# Designing a minibinder against fast-type myosin-binding protein C

The target is fast-type myosin-binding protein C, a protein of skeletal muscle thick filaments. The sequence used here may represent a single domain.

Target sequence: GSSGSSGAEEPTGVFLKKPDSVSVETGKDAVVVAKVNGKELPDKPTIKWFKGKWLELGSKSGARFSFKESHNSASNVYTVELHIGKVVLGDRGYYRLEVKAKDTCDSCGFNIDVEAPR

Starting binder, 75 residues: QNYPFKFTMIFEVDGKIIDSVEEKAGPREVLRKKFKKELKKLRKKKGLSDKEYKRLLKQIDKNVDEMFAELAAAQ

All structures and outcomes described here are computed predictions, and none comes from a laboratory measurement.

The target's site includes a loop from Gly52 to Glu56, a helical Lys60, and strands bearing Lys48, Phe50, Arg96, Glu98, Lys100 and Cys105 through Ser107. The binder meets this surface with two strands and its second helix. Each trial edits the current lead, initially the starting binder, and is compared with it.

## Trial 1: S20N

S20N, in the binder's second strand, ranks lower. Ser20 hydrogen-bonds to the target's Glu98 and makes a backbone hydrogen bond with its Lys100, whereas the variant cannot be placed reliably. Asparagine's longer amide may fit poorly where a small hydroxyl sits. Ser20 stays.

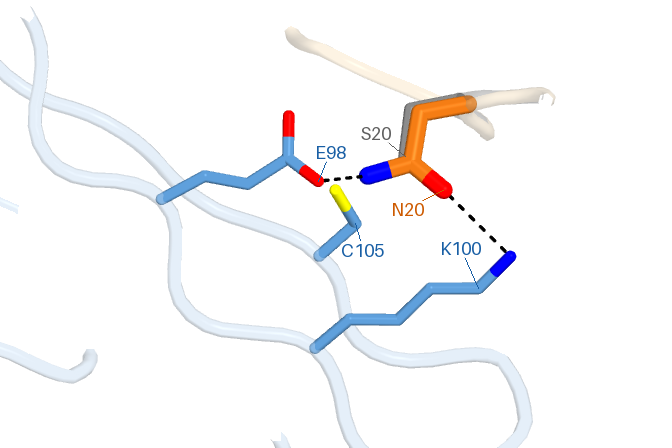
S20N is shown with the old side chain gray, the new one orange, and the target's Glu98, Lys100 and Cys105 blue. Each close-up shows one of several predicted models, with close polar atoms joined by dashes; the description keeps to bonds found in a majority of the models.

## Trial 2: P4G, F5Y, I10L and K46N

With P4G, F5Y, I10L and K46N, the modelled interaction gets much stronger. In the binder's opening loop, Tyr5 rests against the target's Leu55, where Phe5 had no consistent contact. Gly4, like the proline, only grazes target Lys60. Leu10 keeps isoleucine's contacts with target Trp54 and Arg96, and position 46, in the first helix, remains unengaged.

Elsewhere, binder Lys6 meets target Glu56, binder Ile17 reaches target Asp106, and binder Thr8 pairs its backbone with that of target Trp54. A more flexible loop may help the first strand settle, but no edit can be credited alone. All four carry forward.

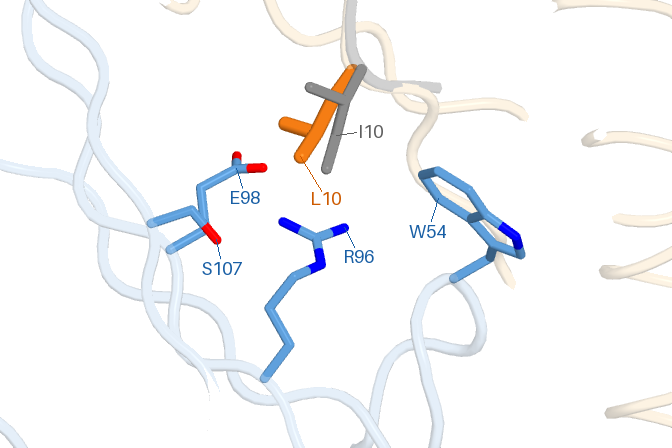
I10L is shown with the target's Trp54, Arg96, Glu98 and Ser107.

## Trial 3: Y3A

Y3A ranks much higher and joins the current lead. Tyr3, in the opening loop, has no lasting target contact, and Ala3 merely brushes target Lys60. Meanwhile, binder Glu70 loses its packing against target Lys53. These small shifts do not explain so large a gain.

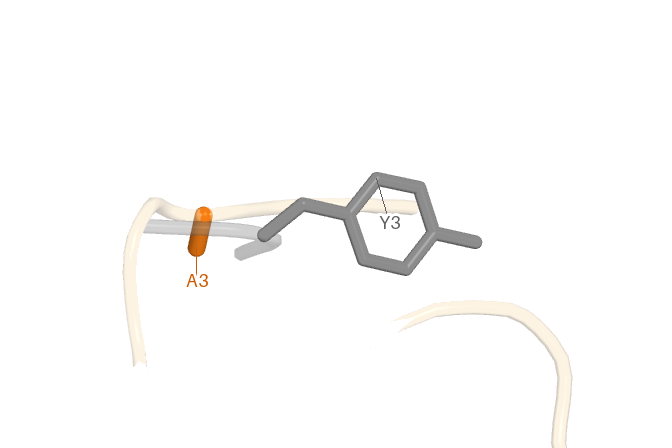
Y3A is shown with no target residue near enough to draw.

## Trial 4: M67Q

M67Q makes the modelled interaction much weaker. Met67, in the binder's second helix, lies against the target's Trp54, and with glutamine no dependable binding arrangement emerges. The side chains are similar in length, so the polar amide is probably a poorer partner for the indole ring. Met67 is retained.

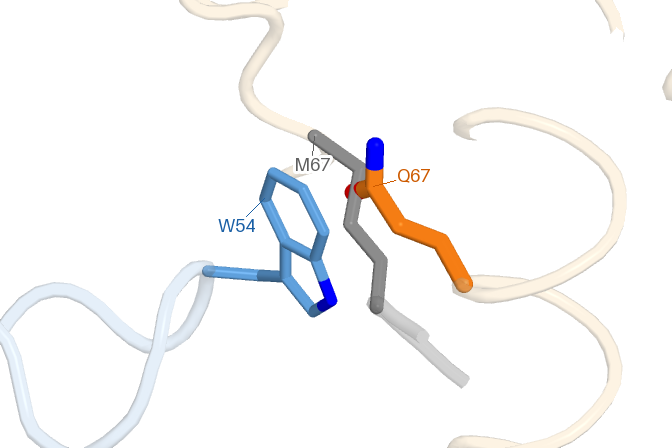
M67Q is shown beside the target's Trp54.

## Trial 5: M67I and L71Y

Together, M67I and L71Y rank much lower and are dropped. In the current lead, Met67 contacts target Trp54 and Leu71 skims target Leu55; the variant's placement is uncertain. Isoleucine is still hydrophobic, so its branched shape may be at fault, though tyrosine's bulk could equally be responsible.

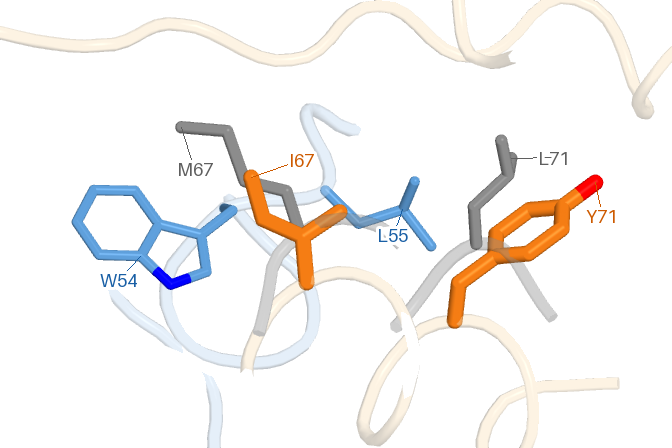
M67I and L71Y appear with the target's Trp54 and Leu55.

## Trial 6: E66Q

After E66Q, the modelled interaction is much weaker. From the second helix, Glu66 forms a salt bridge with target Lys53 and a hydrogen bond with target Trp54. Glutamine has nearly the same shape but yields no trustworthy complex, which suggests that the negative charge matters. Glu66 stays.

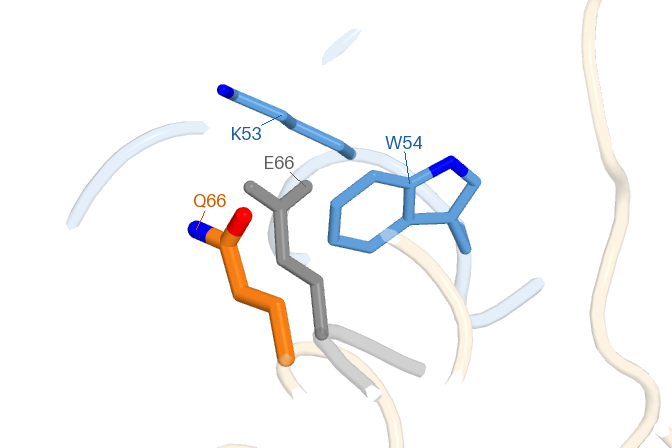
E66Q appears beside the target's Lys53 and Trp54.

## Trial 7: Y5Q

Y5Q ranks far lower and is discarded. In the current lead, Tyr5 lies against both Leu55 and Lys60 of the target, while the glutamine variant has no well-defined position. A broad ring plausibly covers the leucine and the lysine's hydrocarbon stem better than a flexible amide does.

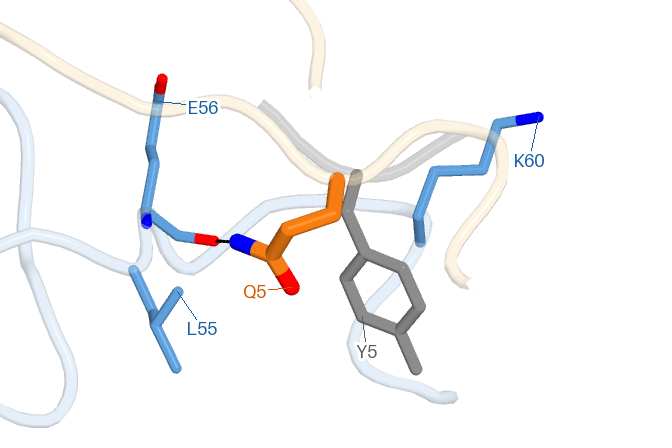
Y5Q is shown with the target's Leu55, Glu56 and Lys60.

## Trial 8: M9S and E70G

M9S with E70G greatly weakens the modelled interaction, and neither is kept. Met9 has only a glancing contact with target Trp54. Glu70, however, sits against target Gly52 and Trp54 and hydrogen-bonds to the backbone of that loop at Lys53, Trp54 and Leu55. The variant cannot be positioned with confidence. Glycine removes the carboxylate and tends to destabilize helices, making it the likelier cause, though it is not tested alone.

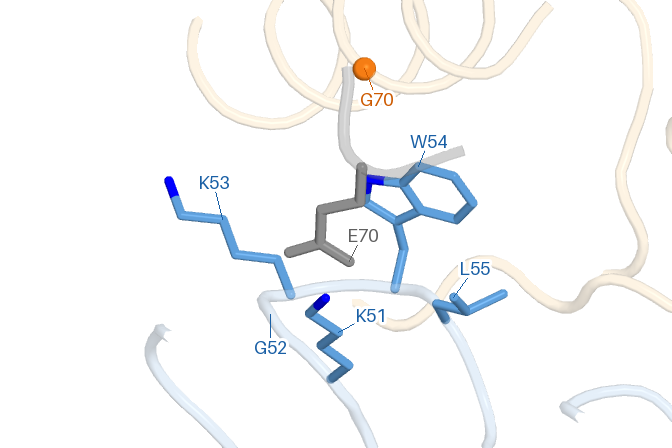
E70G is shown beside target residues Lys51 through Leu55.

## Trial 9: Y5W and E70D

The pair Y5W and E70D ranks much lower and is set aside. Tyr5's packing and Glu70's hydrogen bonds to the target loop give way to an uncertain complex. Both edits preserve chemical class, so geometry may matter: aspartate could fall short of the backbone, or tryptophan could be too large beside target Leu55.

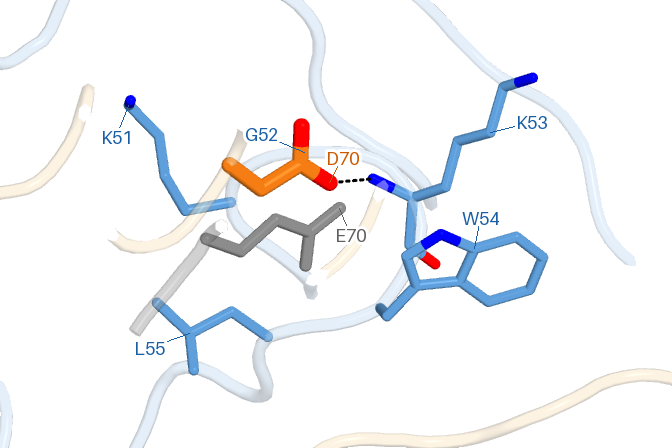
E70D appears with the target's Lys51 through Leu55.

## Trial 10: Y5V, N63L, E66R and E70K

Combining Y5V, N63L, E66R and E70K leaves the modelled interaction far weaker. The binder loses Tyr5's ring, and Asn63, Glu66 and Glu70, which all contact target Trp54, are replaced. No reliable arrangement results. Turning two acids into bases near target Lys53 probably causes repulsion, although the effects cannot be separated. The current lead stands.

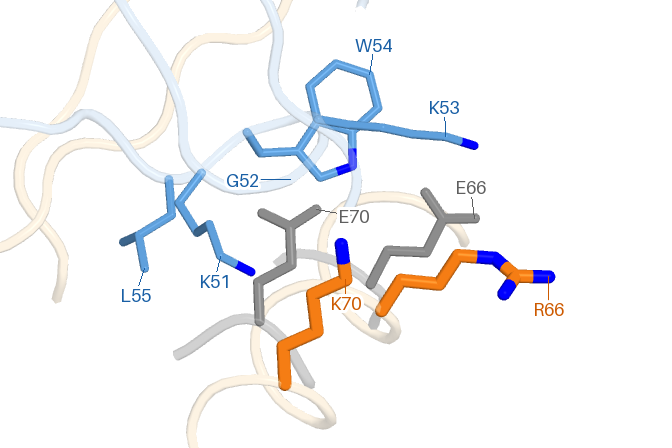
E70K and E66R are shown near target Lys51 through Leu55, with the variant laid onto the earlier design's pose.

## Trial 11: Y5T and K6M

Y5T plus K6M ranks much lower, so both are dropped. Binder Lys6 lies against target Glu56 and pairs with it backbone to backbone; the variant's contacts cannot be assigned reliably. Methionine could in principle keep that pairing, so the loss of Tyr5's ring or of Lys6's positive charge seems a likelier explanation.

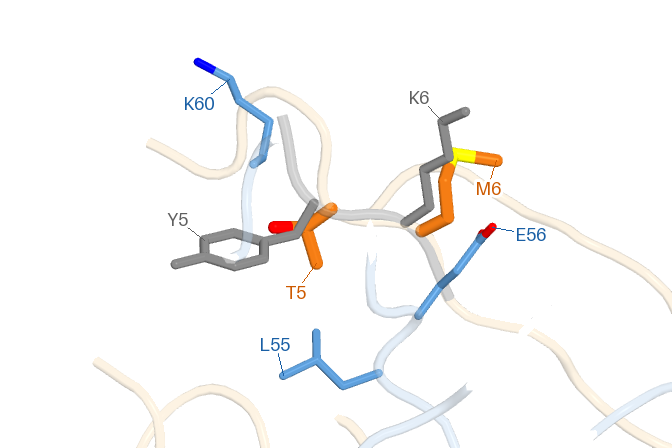
K6M and Y5T appear with the target's Leu55, Glu56 and Lys60.

## Trial 12: M9Q, L10F, I17E and E70Y

With M9Q, L10F, I17E and E70Y, the design ranks far lower. Met9 is peripheral, but Leu10 contacts target Trp54 and Arg96, and Ile17 lies along target Cys105, Asp106 and Ser107. The variant has no convincing placement. Crowding by Phe10, repulsion between Glu17 and target Asp106, and loss of Glu70's hydrogen bonds are all possible causes. None of the edits is kept.

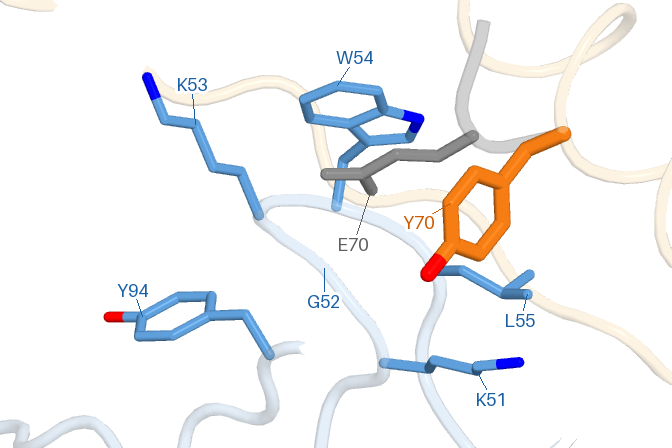
E70Y is shown with the target's Lys51 through Leu55 and Tyr94.

## Trial 13: A3F, E66M, E70H and A74E

A3F, E66M, E70H and A74E sharply weaken the modelled interaction and are rejected. Ala3 and Ala74 only graze the target, at Lys60 and Leu55 respectively, while both glutamates engage its loop directly. Removing those acids may explain why the complex becomes uncertain, though the enlarged peripheral residues could contribute.

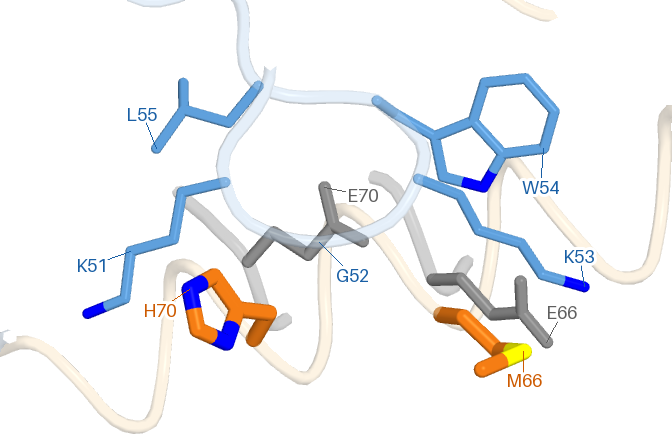
E70H and E66M appear beside target Lys51 through Leu55.

## Trial 14: F7E

F7E ranks much lower. Phe7, on the binder's first strand, nestles against target Trp54 and Leu55, and no credible fit is found with glutamate. Burying a charge against these nonpolar surfaces is likely costly, as is losing the ring. Phe7 remains.

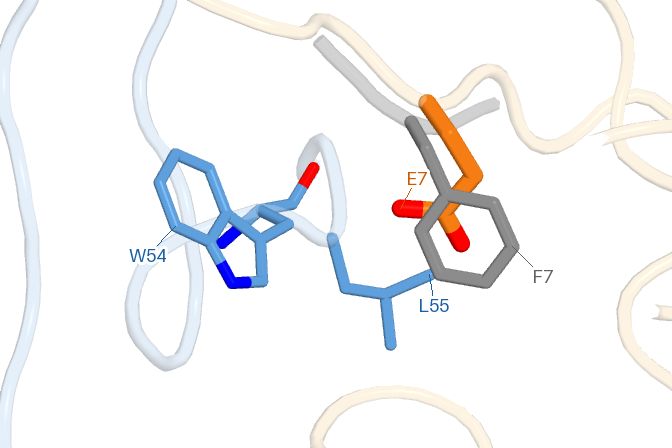
F7E is shown with target Trp54 and Leu55, with the variant superimposed on the earlier design's pose.

## Trial 15: A3I and G4M

Under A3I and G4M, the modelled interaction gets much weaker. Ala3 and Gly4 make only slight contact with target Lys60, so lost contacts hardly explain the variant's uncertain placement. The binder's loop may need small residues to adopt a suitable shape. Both edits are discarded.

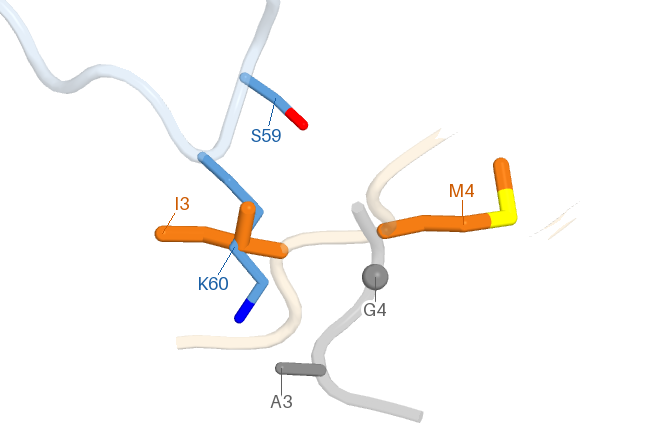
A3I and G4M appear near target Ser59 and Lys60, with the variant laid onto the earlier design's pose.

## Trial 16: Y5P

Y5P ranks far below the current lead and is not kept. Tyr5's contacts with target Leu55 and Lys60 give way to an ill-defined complex. Proline lacks the aromatic face and restricts the backbone. Along with Y5Q, this suggests that tyrosine's particular shape suits this spot.

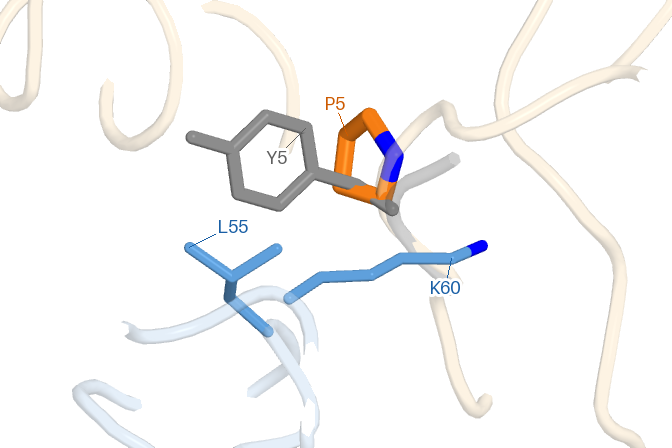
Y5P is shown beside the target's Leu55 and Lys60.

## Trial 17: T8S and E23K

T8S with E23K ranks higher, and both enter the current lead. Ser8 preserves threonine's packing against target Phe50 and its backbone hydrogen bonds with target Trp54 and Arg96. Binder Leu10 trades contact with target Trp54 for target Ser107. Position 23, in the second strand, reverses charge but has no persistent target contact before or after. The contacts offer no clear reason for the gain.

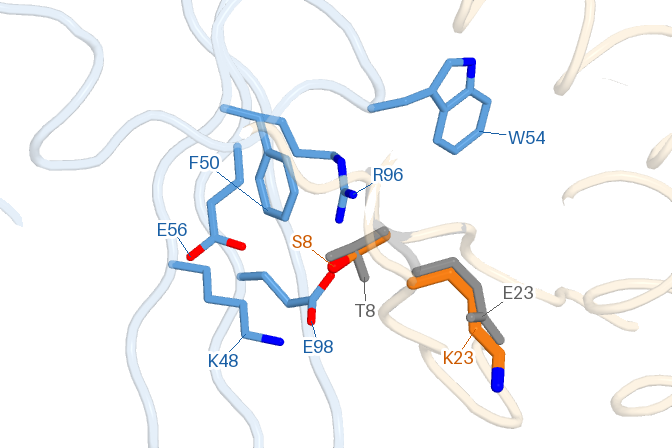
T8S and E23K appear with the target's Lys48, Phe50, Trp54, Glu56, Arg96 and Glu98.

## Trial 18: F7I and E70T

F7I and E70T make the modelled interaction much weaker, and neither carries forward. Ile7 still contacts target Trp54 and Leu55, but Thr70 keeps none of Glu70's contacts with the target loop. The hydrogen bonds from binder Ser8 to target Arg96 and from binder Glu66 to target Trp54 also disappear. Threonine seems too short to replace glutamate, although losing Phe7's ring may also matter.

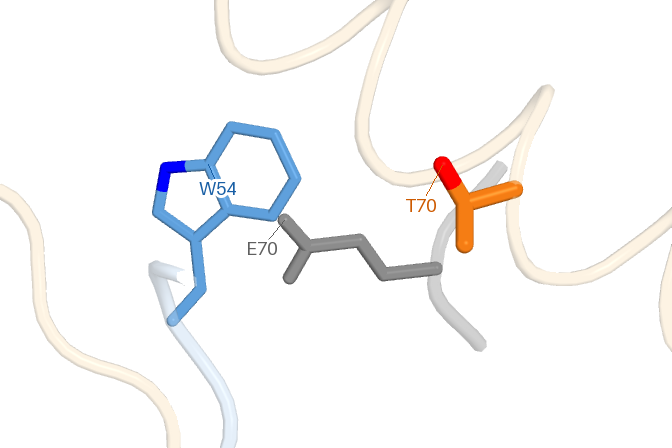
E70T is shown near target Trp54, with the old binder laid onto the new pose.

## The final design

The best design comes from trial 17 and carries Y3A, P4G, F5Y, T8S, I10L, E23K and K46N. It ranks far higher than the start, and its interface is predicted with confidence.

Final sequence: QNAGYKFSMLFEVDGKIIDSVEKKAGPREVLRKKFKKELKKLRKKNGLSDKEYKRLLKQIDKNVDEMFAELAAAQ

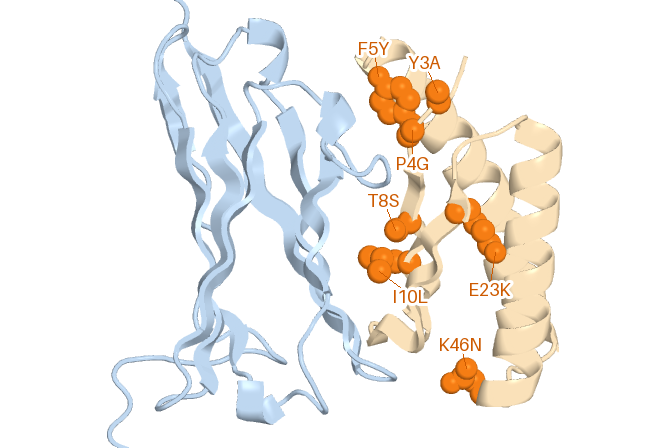
The whole final complex is shown with the target pale blue, the binder pale orange, and side chains that differ from the start as orange spheres.

## What this target wants from a binder

The predictions favor a binder that surrounds the target's Trp54 and Leu55 with aromatic and nonpolar side chains: Tyr5, Phe7 and Met67. They also favor glutamate at binder position 66, facing target Lys53, and at position 70, reaching the loop's backbone, although position 70 is only ever edited alongside others.

Along the binder's strands, positions 6 and 8 supply backbone pairing, Leu10 and Ile17 provide aliphatic packing, and Ser20 offers a small hydroxyl. Binder Asp19 and Glu22 form salt bridges with target Lys100 and Lys48 respectively, but their importance is untested. Small residues appear preferred at binder positions 3 and 4.

The predictions disfavor polar replacements in the nonpolar cluster, proline at position 5, asparagine at position 20, and designs that neutralize, shorten or reverse the charge of the glutamates facing the target loop.